Student: The target is 3-hydroxyacyl-CoA dehydrogenase type-2, with this sequence: MIRLSAEEMMNNEPDEGGERGVIINTASVAAFEGQIGQVAYSASKGAVVGMTLPIARDLARHGIRVNTVAPGLFLTPLLEGLPEKVQNALAKSVPFPNRLGDPSDYAHMVAAIIENPMMNGEVVRIDGAIRMQP

The starting minibinder is: MSDLDVESSREGPSFKLQHGGKTFFIYPLFDDDDDDDDDDDDEIIMEHLVELVEEAVKELAKRFRRQ

Tutor: All structures and mutation effects here are inferred from computational predictions, not measured.

Student: Should F25I in the binder be considered a gain-of-binding variant?

Tutor: No, its predicted effect is neutral, so the starting design remains the current lead. F25, on the binder's third strand, lies against target S5, E8 and M9. Isoleucine gives up E8 but keeps the others, along with the backbone hydrogen bonds to target V22 and I24, so the ring seems dispensable.

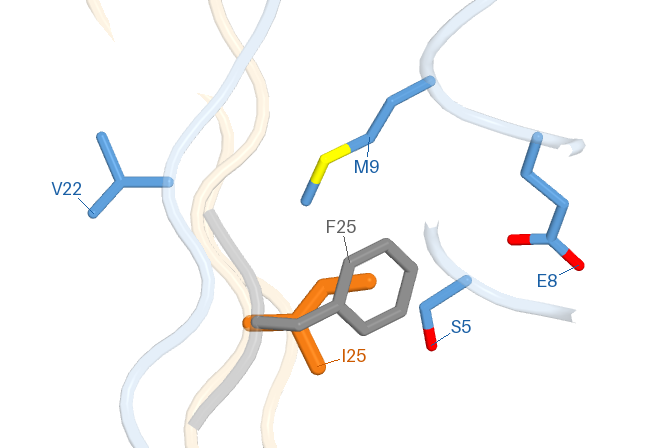
F25I is shown with the old side chain in gray, the new one in orange, and target S5, E8, M9 and V22 in blue. In every panel, a dashed line is a polar contact in that particular model; the discussion ignores those that don't recur across predictions.

Student: After I45T+E51D, how well does this binder bind?

Tutor: Probably about as well as before, by the prediction, and neither mutation is kept. Both sit on the binder's second helix. Threonine meets target Y41 as isoleucine does. The shorter aspartate loses the hydrogen bond to target T76 and the packing against L78, but still bonds to the L78 backbone.

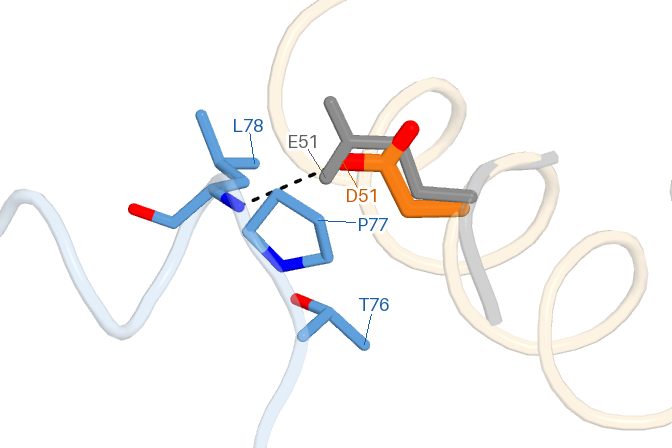
E51D is shown beside target T76, P77 and L78.

Student: Does I44R+L49I+E59D render the binder less effective at binding the target?

Tutor: No, it is predicted to be equally effective, and the lead stands. Along the second helix, position 44 only grazes target L78 with either side chain. I49 keeps target T26 but loses Y41, while D59 touches target A107 as well as S104.

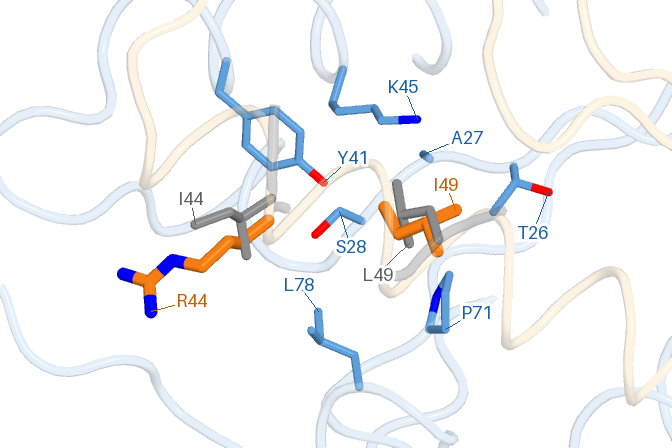
L49I+I44R is shown with target residues including T26, Y41 and L78.

Student: Should Y27R+E47R+H48F be considered a gain-of-binding variant?

Tutor: Yes, it gains predicted binding and becomes the current lead. On the third strand, R27 trades tyrosine's hydrogen bonds to target M1 and S5 for one to N25. On the helix, R47 reaches target L78, where glutamate has no steady partner. F48 gives up histidine's hydrogen bond to target T76 but adds L73 and F74 to its packing, and that greasy patch plausibly suits phenylalanine. The pose also shifts, and binder L29 pairs with the backbone of target T26. No single mutation can take the credit.

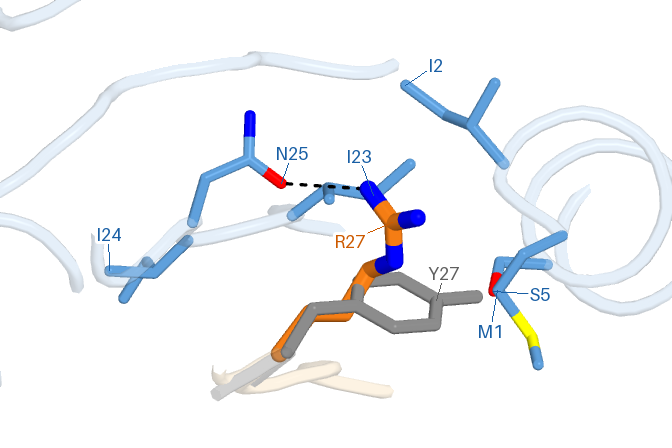
Y27R is shown with target M1, I2, S5, I23, I24 and N25.

Student: How well does the binder bind after E11Q+L52S?

Tutor: Less well, the prediction suggests, so both are dropped. In the lead, binder E11 hydrogen-bonds to the backbone of target M1, and L52 nestles among target P71, F74, T76, P103 and Y106. The variant cannot be placed reliably, so its contacts are unknown. A small polar serine may leave that largely hydrophobic pocket unfilled, though E11Q could contribute.

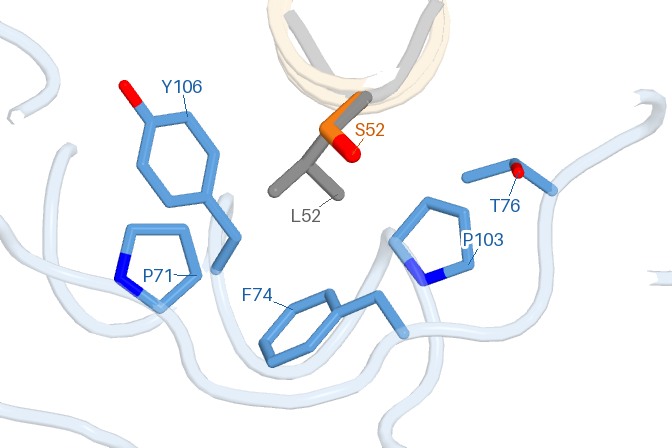
L52S is shown among target P71, F74, T76, P103 and Y106.

Student: Does M1R+L4V+F25I make the binder less effective?

Tutor: No, computed binding is about equal, and the lead is unchanged. Binder positions 1 and 4 have no lasting contact with the target before or after. I25 loses target E8 and I23 but preserves S5, M9 and the backbone pairing.

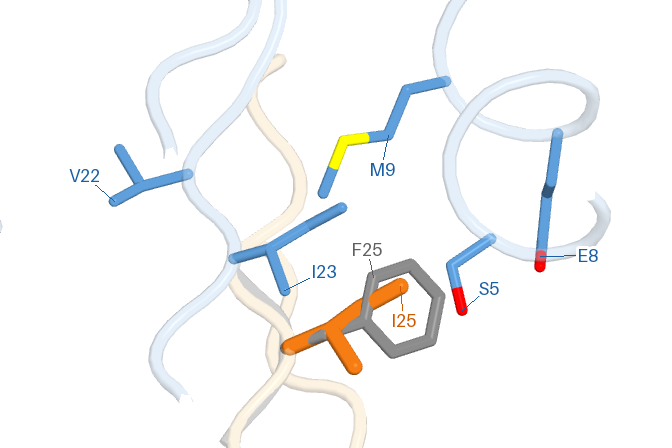
F25I is shown with target S5, E8, M9, V22 and I23.

Student: Is F25M+R27Q a gain-of-binding variant?

Tutor: No, it is predicted to be neutral and is not carried forward. M25 covers target S5, M9 and I23, though not E8. Q27 keeps the hydrogen bond to target N25 and adds one to S5, while binder E11 loses its bond to target M1. These exchanges may roughly cancel.

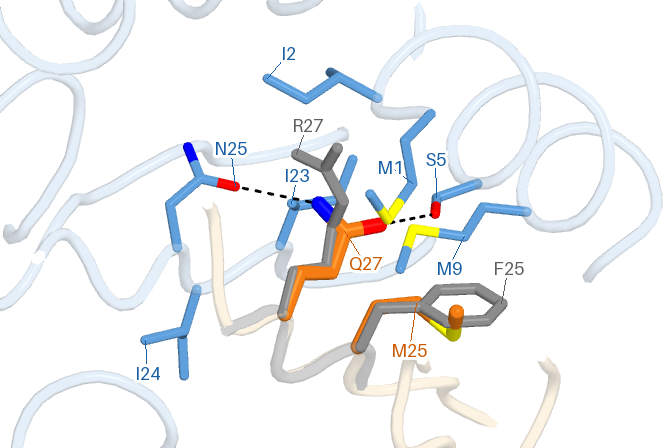
R27Q+F25M is shown with target residues including S5, M9, I23 and N25.

Student: After E51Q, how well does it bind?

Tutor: About as well as before in the prediction, so E51 stays. Glutamine reproduces glutamate's hydrogen bonds to target T76 and the L78 backbone, and the same packing. That suggests the negative charge is unnecessary here.

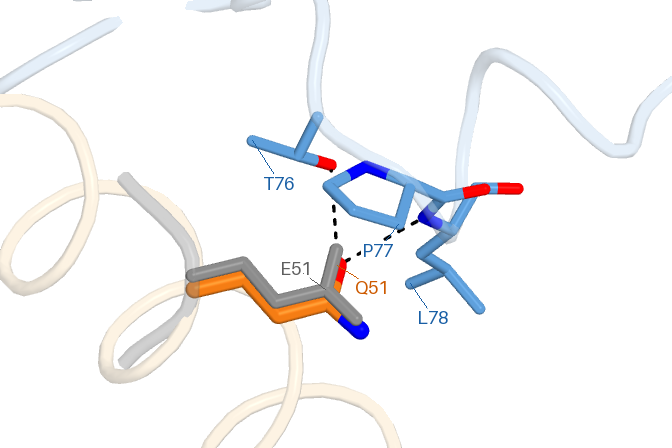
E51Q is shown next to target T76, P77 and L78.

Student: Does F24L+F25Y render the binder less effective?

Tutor: No, it is expected to be equally effective, and the lead stays. L24 rests on target V22 and I114 just as phenylalanine does. Y25 adds a hydrogen bond to target E8, but binder E11 loses its bond to target M1, binder R63 loses a salt bridge to target E115, and binder K22 nears the like-charged target R65.

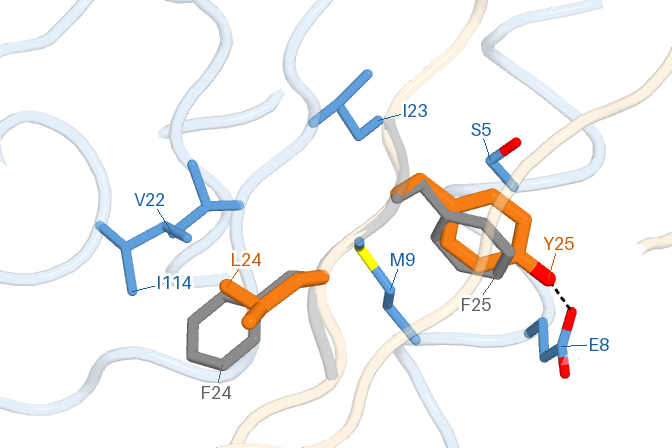
F25Y+F24L is shown with target S5, E8, M9, V22, I23 and I114.

Student: Should L29V count as a gain-of-binding variant?

Tutor: Yes, predicted binding improves, and this becomes the current lead. Position 29, on the third strand, keeps its backbone bond to target T26 and its contact with V48, while its other packing moves from target N25 to A27. Nearby, binder D31 gains a hydrogen bond to the backbone of target A47, and binder R27 touches target I23. Valine is compact and favors strands, which may help this stretch settle against the target.

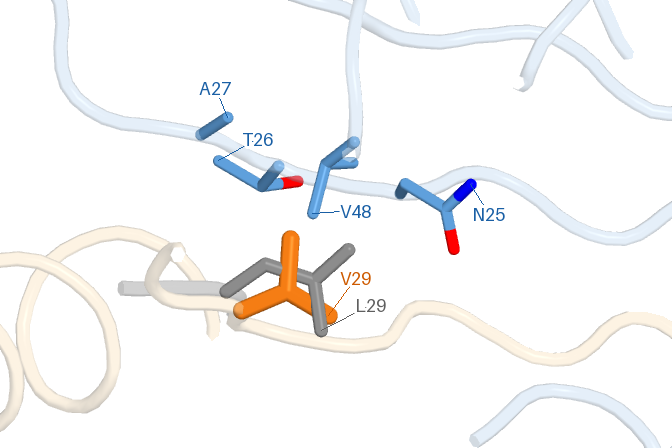
L29V is shown with target N25, T26, A27 and V48.

Student: How well does this lead bind after F25I?

Tutor: Modelled binding is about the same, so F25 remains. Isoleucine again loses target E8 while holding S5, M9 and the backbone bonds. Binder R27 also slips off target I23, at no evident cost.

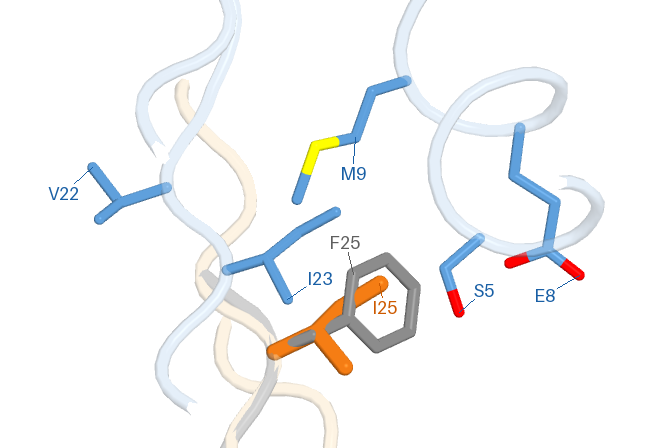
F25I is shown beside target S5, E8, M9, V22 and I23.

Student: Does F24Y+I44M make the binder less effective?

Tutor: No, it is predicted to be more effective, and both mutations join the lead. Y24 keeps target V22 and I114, while position 44 moves from target V39 to I36. Further along the helix, binder A56 and L60 gain target V110 and I114 respectively, although the third strand sheds some packing. A closer hydrophobic fit of the helix may explain the gain, but the two mutations' shares cannot be separated.

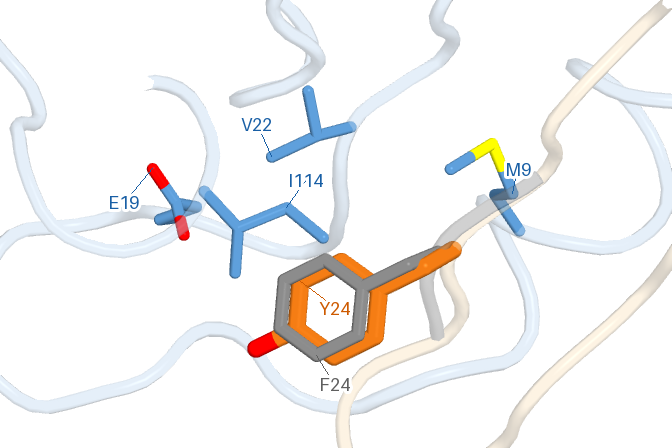
F24Y is shown with target M9, E19, V22 and I114.

Student: Should I45L+V53L be considered a gain-of-binding variant?

Tutor: No, predicted binding falls sharply, and the lead is retained. L45 presses on target S28, which isoleucine only brushes, and L53 reaches target Y106 as well as T26. Despite further new contacts elsewhere, binder L52 loses target T76 and binder A56 loses target V110. Extra bulk at 53 might nudge the helix out of place, but the contacts do not clearly explain so large a drop.

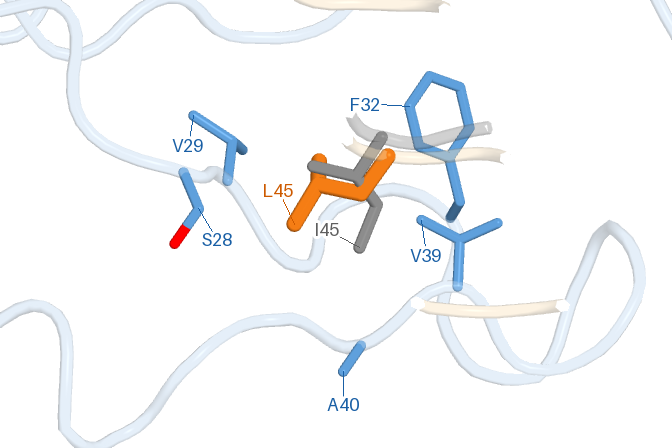
I45L is shown with target S28, V29, F32, V39 and A40.

Student: After S9Y+T23I+F25M, how well does the binder bind?

Tutor: Probably about as well as before, going by the prediction, so none is kept. Y9, on the first strand, reaches target V48. Binder I23 replaces threonine's hydrogen bond to target N12 with packing on E8 and N12, and M25 loses target M9. The backbone pairing survives at both third-strand positions.

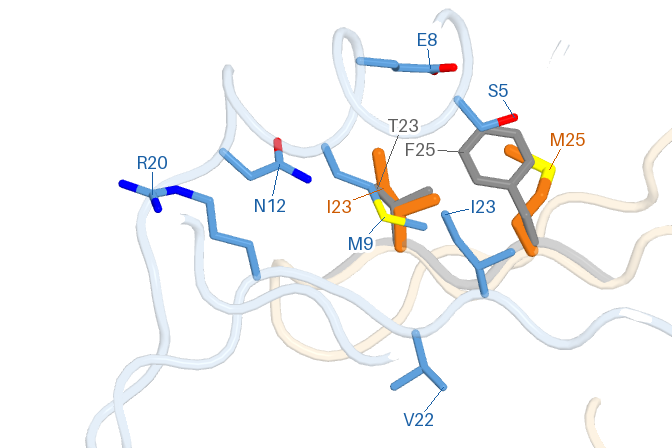
F25M+T23I is shown with target residues including S5, E8, M9 and N12.

Student: Does S9H+E51F render the binder less effective?

Tutor: No, computed binding is comparable, and the lead stands. H9 only skims target V48. F51 forfeits the hydrogen bonds to target T76 and L78 and lies against T76, P77 and P103. Either those bonds contribute little or the ring's packing compensates.

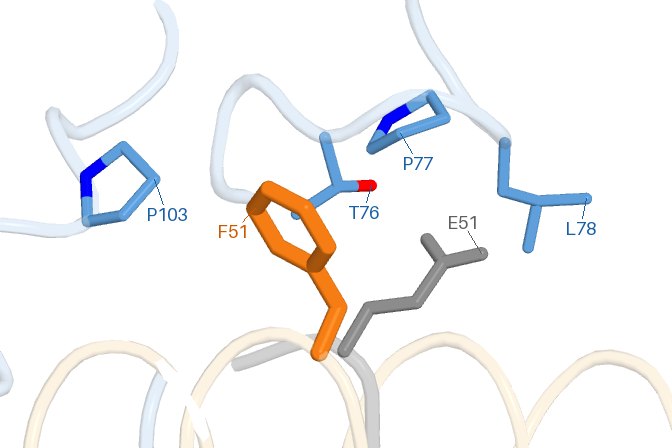
E51F is shown with target T76, P77, L78 and P103.

Student: Is I26T+L52M a gain-of-binding variant?

Tutor: No, it shows a large predicted loss and is set aside. Binder I26 lightly touches target I24, T26, Y106 and V110, whereas threonine stays near only I24. M52 meets the same pocket residues as leucine, and binder K22 and T23 lose contacts with target R20. A polar residue at 26 may weaken hydrophobic packing, or methionine may fit the pocket less snugly; this round cannot tell which.

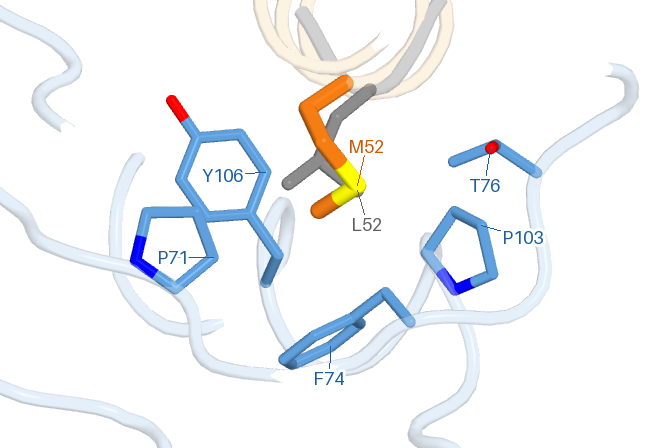
L52M is shown among target P71, F74, T76, P103 and Y106.

Student: How well does the binder bind after S9V+V53S?

Tutor: Better than before, according to the prediction, making this the current lead. V9 sits against target V48, whereas serine merely grazes target M1. S53 turns valine's packing on target T26 into a hydrogen bond, and binder R27, D31 and I45 gain packing on target I23, A47 and F32 respectively. A small polar residue may suit the space beside that threonine, which would fit the loss in the V53L round, but neither round isolates position 53.

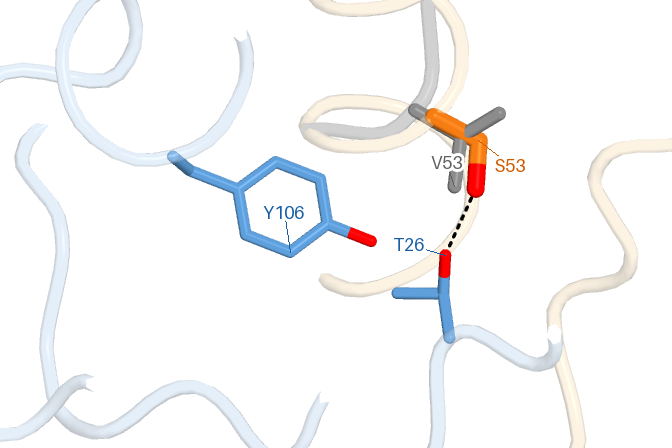
V53S is shown with target T26 and Y106.

Student: Does F25I+D34L make the binder less effective?

Tutor: No, it is predicted to be just as effective, and neither is adopted. I25 matches phenylalanine's contacts with target S5, M9 and I23. D34L removes a binder loop charge close to the like-charged target E33, but leucine finds no steady partner, and the relief brings no apparent benefit.

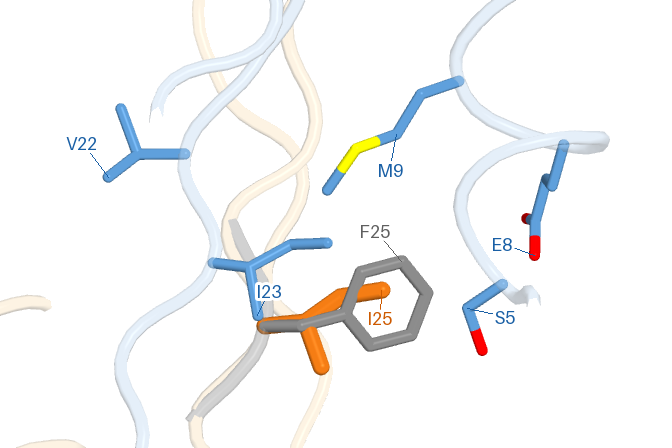
F25I is shown against target S5, E8, M9, V22 and I23.

Student: Should R10D+E55M be considered a gain-of-binding variant?

Tutor: No, predicted binding is much weaker, so the lead holds. Binder R10 has no stable target contact, and aspartate only brushes target L4. M55 keeps target P103 and adds T76. Elsewhere, binder V9, K16 and D41 lose packing on target V48, E8 and E33 respectively, and binder E7 approaches target E8. Reversing the charge at 10 may unsettle the strands near that acidic target residue, though E55M could share the blame.

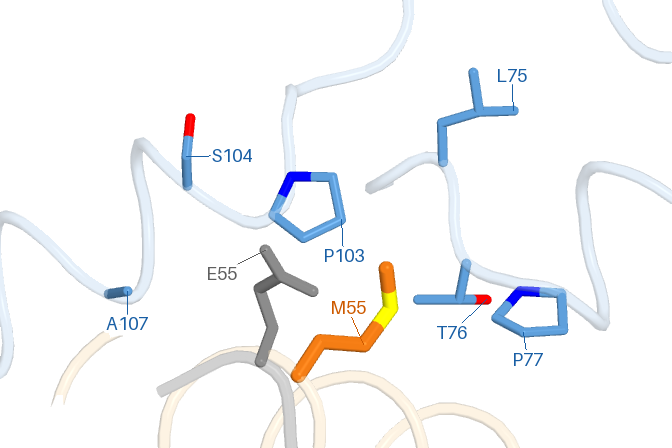
E55M is shown with target residues including T76, P103 and S104.

Student: Which design comes out best overall?

Tutor: The lead carrying S9V+F24Y+Y27R+L29V+I44M+E47R+H48F+V53S. It is predicted to bind far better than the start, with a confidently modelled interface. Its sequence is: MSDLDVESVREGPSFKLQHGGKTYFIRPVFDDDDDDDDDDDDEMIMRFLVELSEEAVKELAKRFRRQ

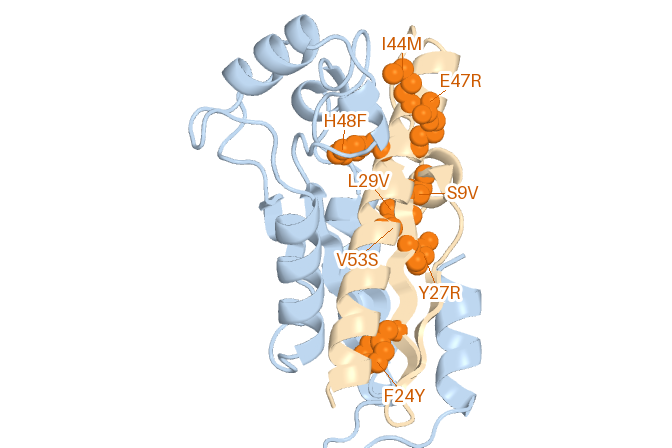
The whole final complex is shown with the target in pale blue, the binder in pale orange, and side chains that differ from the start as orange spheres.

Student: What does this target want from a binder?

Tutor: The predictions favor a strand and a helix working together. Binder positions 23, 25, 27 and 29 pair their backbone with target R20, V22, I24 and T26. Valine at 29 is the only improvement traced to a single mutation, while 25 accepts several hydrophobic or aromatic side chains. Alongside, binder V9 touches target V48, Y24 covers target V22 and I114, and R27 hydrogen-bonds to target N25.

On the helix, the favored design has phenylalanine at 48 against target F32, F74 and L79, leucine at 52 among target P71, F74, P103 and Y106, and serine at 53 bonding to target T26. Binder M44 and R47 lean on target L78, and nonpolar A56 and L60 meet the target helix from Y106 to I114. Position 51 is permissive. Positive charges at binder 16, 22 and 63 complement target E8, D15 and E19, and E115.

The predictions argue against replacing L52, putting a polar residue at 26, adding bulk at 53 alongside I45L, or combining an acidic residue at 10 with E55M. Each warning comes from paired mutations, so the individual culprits remain uncertain.